Mutations in a minibinder against a bacterial DUF1273 protein

The surface that the binder covers on the target, a bacterial DUF1273 domain-containing protein, is built from helices and loops and mixes aromatic side chains with charged ones. The binder is a helical chain of 93 residues. All structures and mutational effects described here come from computation, and none was measured in an experiment.

Target sequence: MTEAEMRGHRCCFTGHRPEKLLCSKEQITTDLTTAIDNAISDGYRTFISGIAMGVDIWAAQIILEKKTVLSGLHLICALPFPGFGDRWPSQWSDAYREIIAQADLVKSISPAFSYASFQRRNKWMVDHSGRVIAVYNGCSGGTRNTMIYAQQNNVPCILISG

Starting binder sequence: DEEELEEKQKKLAEKVIPALKKLYEEMEENGISYKDIDYGIMYRFLKENIPGLDEDLLDDMMDAIYGVFYDLLKNNEFESADEFYEELKKNLQ

Here is the predicted structure of the unmutated complex.
């Protein structure tokens, strides 16, 4: 299978950080699950998460849960640099560690921390995906920038109200 | 471009570090634990204490900024705000 064909089976996530979300975690999780189910029905089997606090972690947790009952699903964790979530408060760092321990691939886009690593990671995810699932409410920030990049590169975005 | 964005982020980090020192000073003055400073409280503090804050630039940086702040205070007992400030620079610049 060529990279172009594999890209057509990969879907990545982007979404606002917790403090910018207007919808509850419960509502966002429900909507993410629906969008993931639709992507699976459309032939997507590999999901890429940046494992940032909030949407990225919640989406990864949904994929891991679905892997317990569905075969052929894969989770890729795209970290900006090694150890990305190791220094977070325990509720986030514990989730981060549990996710990367169960992922099918953990890729660090940059070899060490730099501010450029975040955008490199976001671009890498879009460049390797055929669809973006975005949790977005109009706020500026990384999510909007990732959606613009996806549109410029003809990668469809599925929008979830955040 | 990537190089221009990174330079803007580095310049913002230079403003974030003194603001985090100020946050630490206020925590010490008011008996507030680092455990009580969540992501949202820090984000709001930075918005209030950095004039003309570019929230787009801050978004991608926050996971690192908050993590460093939390980790340093969890694992160290600083004798002064200046000592904390020097450790922030080592981790964020």
């Amino acid at each position: 299978m060529t990279e172009a064909e594999m890209r057509g089976h990969r879907c990545c996530f982007t979404g606002h950080r917790p403090e910018k979300l207007l919808c509850s975690k419960e509502q966002i999780t429900t909507d993410l699950t629906t969008a993931i189910d639709n992507a699976i029905s459309d032939g997507y089997r590999t999901f890429i998460s940046g494992i940032a606090m909030g949407v990225d972690i919640w989406a990864a947790q949904i994929i891991l849960e679905k892997k317990t009952v569905l075969s052929g699903l894969h989770l890729i964790c795209a970290l900006p640099f090694p150890g990305f979530g190791d220094r977070w408060p325990s509720q986030w760092s514990d989730a981060y560690r549990e996710i990367i321990a169960q992922a099918d691939l953990v890729k660090s886009i940059s070899p060490a921390f730099s501010y450029a690593s975040f955008q490199r990671r976001n671009k890498w995810m879009v460049d390797h995906s055929g669809r973006v699932i975005a949790v977005y409410n109009g706020c500026s920030g990384g999510t909007r920038n990732t959606m613009i990049y996806a549109q410029q590169n003809n990668v469809p975005c599925i929008l979830i109200s955040g | 471009d990537e190089e221009e964005l990174e330079e803007k982020q580095k310049k913002l980090a230079e403003k974030v570090i003194p603001a985090l020192k100020k946050l630490y000073e206020e925590m010490e003055e008011n008996g507030i634990s680092y455990k009580d400073i969540d992501y949202g409280i820090m984000y709001r503090f930075l918005k209030e204490n950095i004039p003309g804050l570019d929230e787009d630039l801050l978004d991608d940086m926050m996971d690192a900024i908050y993590g460093v702040f939390y980790d340093l205070l969890k694992n160290n007992e600083f004798e002064s705000a200046d000592e904390f400030y020097e450790e922030l620079k080592k981790n964020l610049q």

Each mutant is made from, and compared with, the current lead, which at first is the starting design.

The first mutant changes binder aspartate 60 to asparagine in helix 3, where the aspartate rests against target Phe118. Predicted binding is reduced. Asn60 only grazes target Phe118, Asn122 and Gly142, and binder Glu2 loses some contact with target Arg120. The two side chains are similar in size, so the lost charge may be responsible.

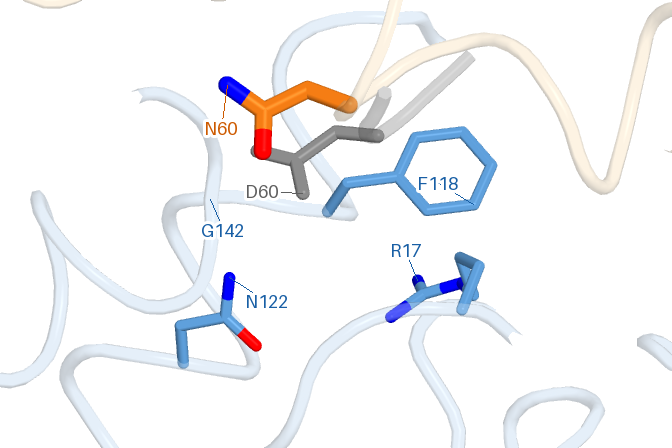
Binder aspartate 60 to asparagine near target Phe118, Asn122 and Gly142, with the old side chain gray, the new one orange and target residues blue. Each close-up shows one of several predicted models, with close polar atoms joined by dashes; some don't hold up in repeat predictions, and the text doesn't count them.

The next mutant combines binder glutamate 2 to lysine, tyrosine 39 to phenylalanine and glycine 67 to alanine. Glu2 forms a salt bridge with target Arg120, Tyr39 lies against target Arg17, Glu19 and Met53, and Gly67 skims target Arg87 and Trp88. The set is predicted to destabilize the complex severely. No reliable binding arrangement emerges, so charge reversal, hydroxyl loss and crowding cannot be told apart as causes.

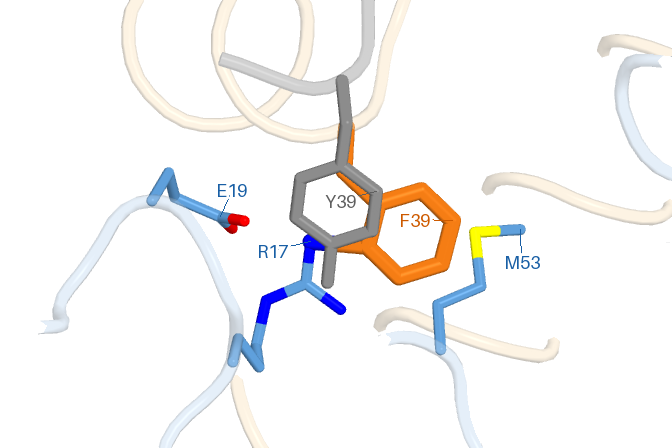
Binder tyrosine 39 to phenylalanine with target Arg17, Glu19 and Met53.

Binder aspartate 71 to glycine alters a helix 3 residue that is salt-bridged to target Arg87. This mutation reduces predicted binding. Gly71 hardly reaches the arginine, and the missing charge pair is the likely reason, although glycine may also loosen the helix.

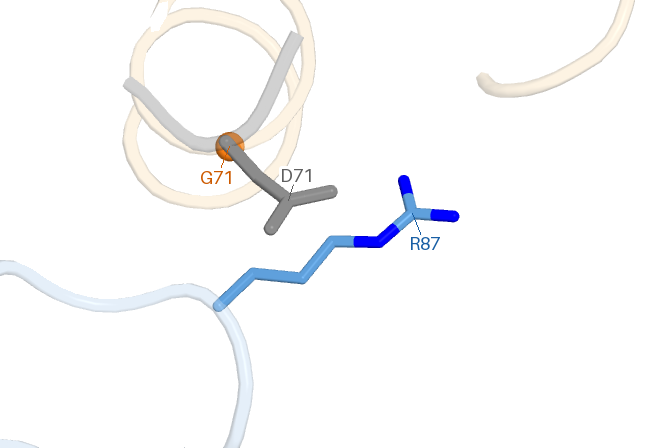
Binder aspartate 71 to glycine beside target Arg87.

Binder glutamate 55 to valine, aspartate 56 to asparagine and aspartate 60 to glutamine come together in helix 3. Glu55 brushes target Lys20, Asp56 hydrogen bonds to target Ser140 and the Gly141 backbone, and Asp60 meets target Phe118. Predicted binding is greatly reduced, and the binder cannot be placed with confidence. Stripping so much negative charge from a helix facing target Arg17 and Lys20 may be the cause.

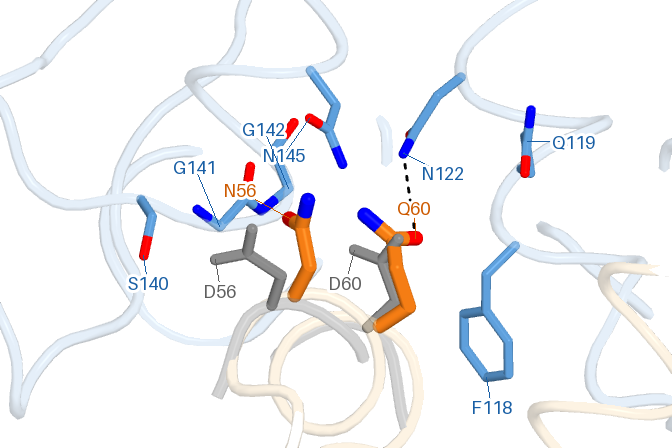
Binder aspartate 56 to asparagine and aspartate 60 to glutamine near target Phe118, Ser140 and Gly141.

Another mutant carries binder glutamate 2 to glutamine, glutamate 55 to glutamine and aspartate 60 to glutamate, at positions that touch target Arg120, Lys20 (lightly) and Phe118, respectively. A large destabilization of the complex is predicted. Without a trustworthy model of the bound state, the contacts offer no explanation.

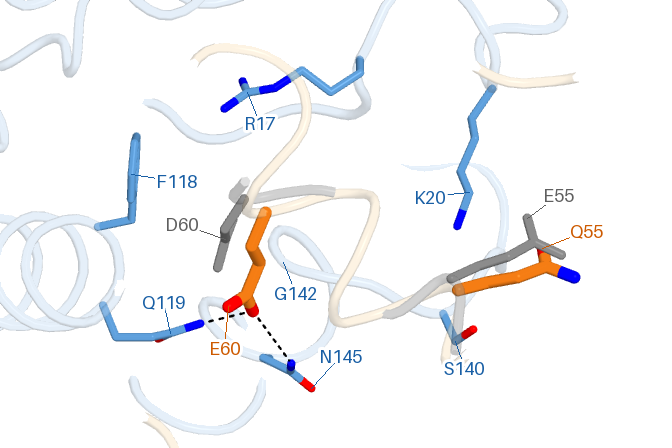
Binder aspartate 60 to glutamate and glutamate 55 to glutamine near target Lys20, Phe118 and Asn145.

Binder glutamate 2 to lysine and aspartate 56 to asparagine are next joined by tyrosine 43 to phenylalanine. Glu2 pairs with target Arg120 and Asp56 with target Ser140 and Gly141, while Tyr43, in helix 2, contacts target Glu19 and hydrogen bonds to Lys20. Predicted binding is reduced. Lys2 forfeits the salt bridge and Phe43 retains only the Glu19 contact, whereas Asn56 keeps the old hydrogen bonds and adds one to target Lys20. The lost polar contacts may outweigh that gain, but no mutation is isolated.

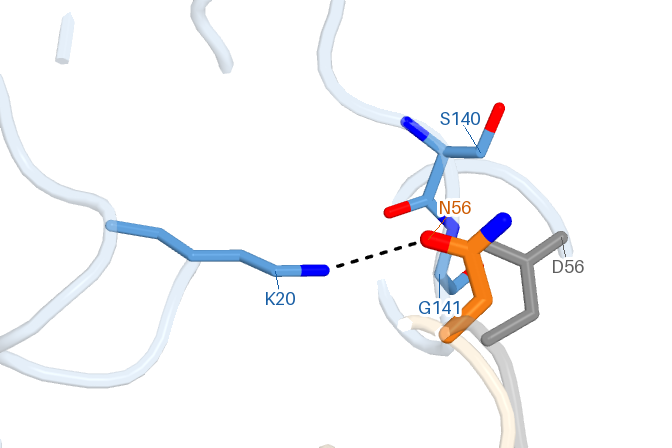
Binder aspartate 56 to asparagine with target Lys20, Ser140 and Gly141.

Binder aspartate 60 to glutamate, now alone, lengthens the side chain next to target Phe118. It is predicted to destabilize the complex. Glu60 leaves Phe118 to touch target Gly142 and hydrogen bond to Asn145, and binder Lys10 slips off target Tyr115. Taken with the asparagine result, this suggests that the position needs both a negative charge and a short reach.

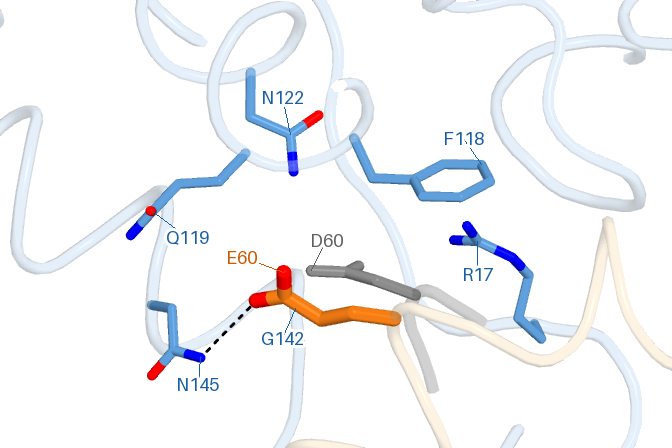
Binder aspartate 60 to glutamate among target Phe118, Gly142 and Asn145.

The following mutant has binder aspartate 59 to lysine, aspartate 60 to leucine and leucine 92 to isoleucine. Asp59 is salt-bridged to target Lys20, though also close to the like-charged Glu19. Asp60 adjoins target Phe118, and the Leu92 backbone hydrogen bonds to target Tyr115. Predicted binding falls sharply, leaving no dependable docked structure. Repulsion between Lys59 and target Lys20 is plausible, but the other mutations may contribute.

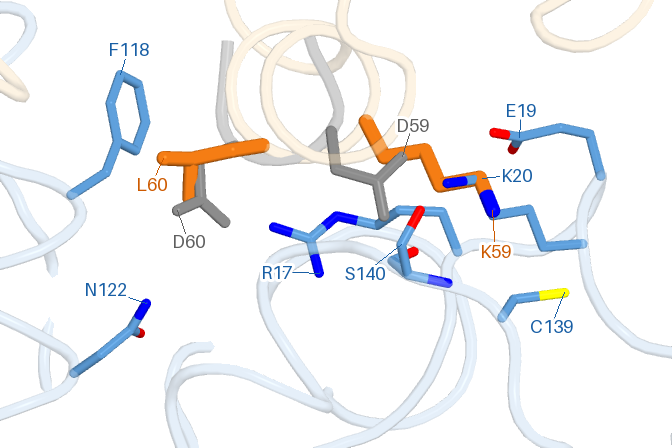
Binder aspartate 59 to lysine and aspartate 60 to leucine, overlaid on the earlier design's pose, near target Glu19, Lys20 and Phe118.

Binder isoleucine 17 to phenylalanine changes a helix 1 residue with no persistent target contact. Predicted binding is improved, and this mutant becomes the current lead. Phe17 makes only a glancing contact with target Tyr115, but binder Leu92 now settles against target Phe113. The larger ring may act indirectly, by adjusting how the binder meets this aromatic patch.

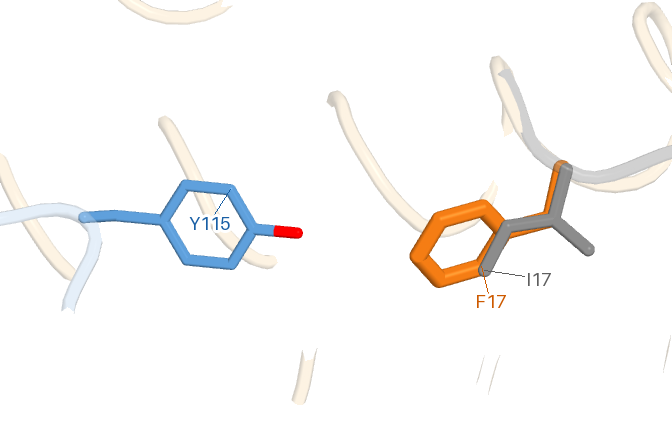
Binder isoleucine 17 to phenylalanine near target Tyr115.

Binder glutamate 2 to valine replaces the residue that touches target Ala116 and pairs with Arg120. Predicted binding is essentially unchanged, and the mutation is not kept. Val2 contacts target Ala116 and Lys123, while binder Asp63 gains contact with target Met53. The salt bridge thus appears dispensable, perhaps because nonpolar contact makes up for it.

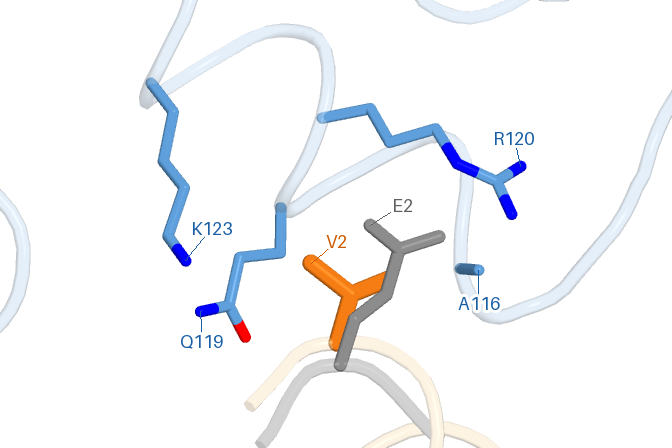
Binder glutamate 2 to valine with target Ala116, Arg120 and Lys123.

Binder tyrosine 39 to asparagine shortens a helix 2 side chain that, in the current lead, leans on target Arg17 and Glu19. The mutation is predicted to stabilize the complex and is carried forward. Asn39 hydrogen bonds to target Trp92. Binder Asp59 and Met62 gain contact with target Arg17, and binder Asp63 hydrogen bonds to the target Met53 backbone. Removing the bulky ring probably lets helix 3 sit more closely around the arginine.

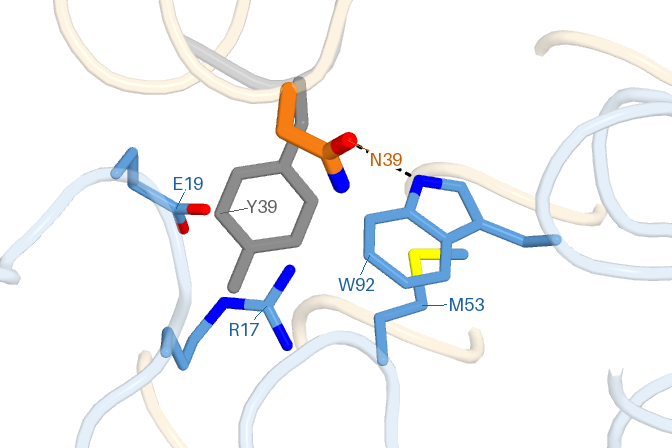
Binder tyrosine 39 to asparagine with target Arg17, Glu19, Met53 and Trp92.

Binder glutamine 9 to methionine, alanine 64 to threonine and phenylalanine 84 to leucine are tested together. Gln9 lies on target Tyr115 and Ala64 on target Phe113, while the binder's Phe84, in helix 4, has no lasting target contact. Predicted binding is improved, and all three mutations enter the current lead. Met9 and Thr64 keep the same partners, and Leu84 stays out of the interface. Binder Glu6 gains contact with target Ser114 and a hydrogen bond to the Tyr115 backbone, though binder Tyr70 loses touch with target Trp88. More nonpolar surface against the aromatic rings may help, but the gain cannot be assigned to one mutation.

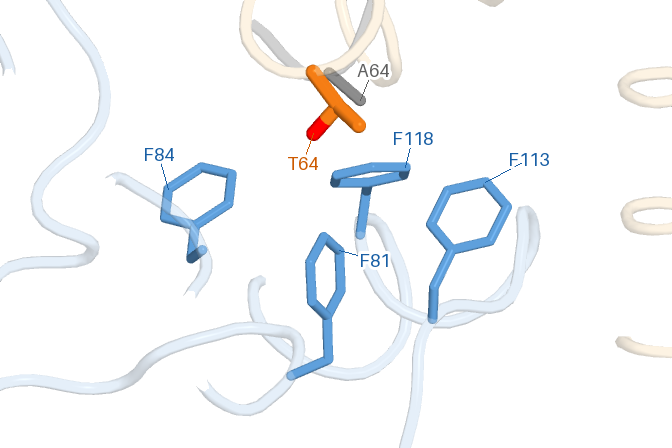
Binder alanine 64 to threonine among target Phe81, Phe84, Phe113 and Phe118.

The next mutant combines binder tyrosine 43 to histidine, tyrosine 70 to valine and aspartate 71 to glutamate. These residues contact target Glu19 and Lys20, Pro89, and Arg87, respectively. The complex is predicted to be strongly destabilized, and the binder finds no convincing position. Shrinking both tyrosines while lengthening the partner of Arg87 may disturb too much of the interface at once.

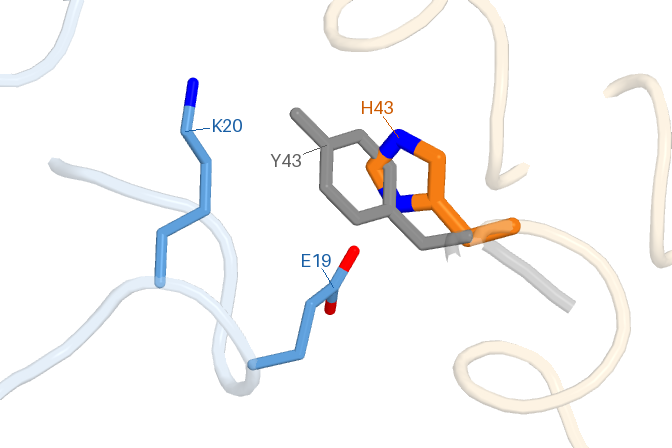
Binder tyrosine 43 to histidine beside target Glu19 and Lys20.

Binder aspartate 56 to asparagine returns with leucine 57 to glutamine and methionine 62 to isoleucine. Asp56 hydrogen bonds to the target Gly141 backbone, Leu57 has no regular target partner, and Met62 touches target Arg17. Predicted binding is reduced. The new residues preserve that pattern, and binder Met61 and Thr64 gain contact with target Phe118. However, binder Asn39 loses its bond to target Trp92, and binder Asp63 parts from target Phe84. These mixed shifts do not clearly explain the result.

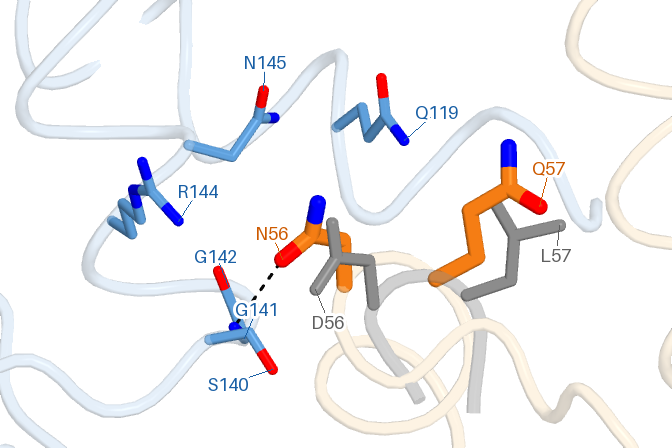
Binder aspartate 56 to asparagine and leucine 57 to glutamine near target Ser140, Gly141 and Gly142.

Binder tyrosine 43 to arginine replaces the ring that contacts target Glu19 and hydrogen bonds to Lys20. Predicted binding stays about the same, so the tyrosine is retained. Arg43 forms a salt bridge with Glu19 but sits near the positive target Arg17 and Lys20, and binder Asn39 switches its hydrogen bond from target Trp92 to Arg17. Attraction and repulsion probably cancel.

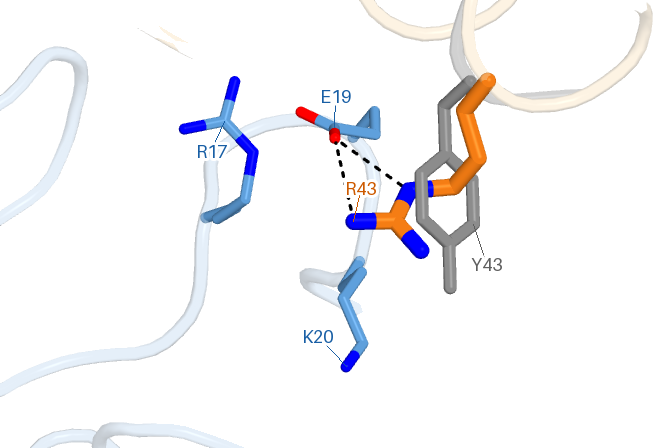
Binder tyrosine 43 to arginine with target Arg17, Glu19 and Lys20.

The best design overall carries glutamine 9 to methionine, isoleucine 17 to phenylalanine, tyrosine 39 to asparagine, alanine 64 to threonine and phenylalanine 84 to leucine. Its predicted binding is greatly improved over the start, and its interface is modelled with confidence.

Final binder sequence: DEEELEEKMKKLAEKVFPALKKLYEEMEENGISYKDIDNGIMYRFLKENIPGLDEDLLDDMMDTIYGVFYDLLKNNEFESADELYEELKKNLQ

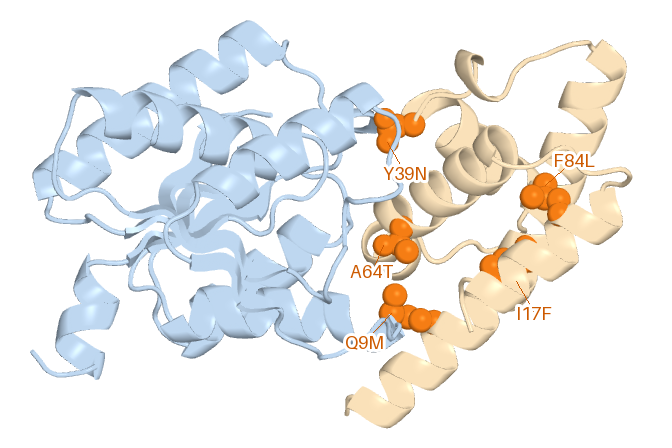
The final complex, with the target pale blue, the binder pale orange and the side chains that differ from the start as orange spheres.

The predictions favor a binder with an acidic helix 3, in which Asp59, Asp63 and Asp71 pair with target Lys20, Arg17 and Arg87, respectively, and Asp60 fits beside target Phe118 and Gln119. Of these, only positions 60 and 71 are tested singly. The target's Phe113 and Tyr115 appear to suit largely nonpolar partners, supplied by binder Met9, Ala13, Met61, Thr64 and Leu92, with Phe17 nearby. Binder Tyr66 and Tyr70 cover target Pro89. The small, polar asparagine is preferred to tyrosine at binder position 39, while position 43 accepts tyrosine or arginine and position 2 glutamate or valine. The predictions argue against neutralizing or lengthening binder Asp60, against removing the Asp71 side chain and, less certainly, against taking several negative charges from helix 3 together.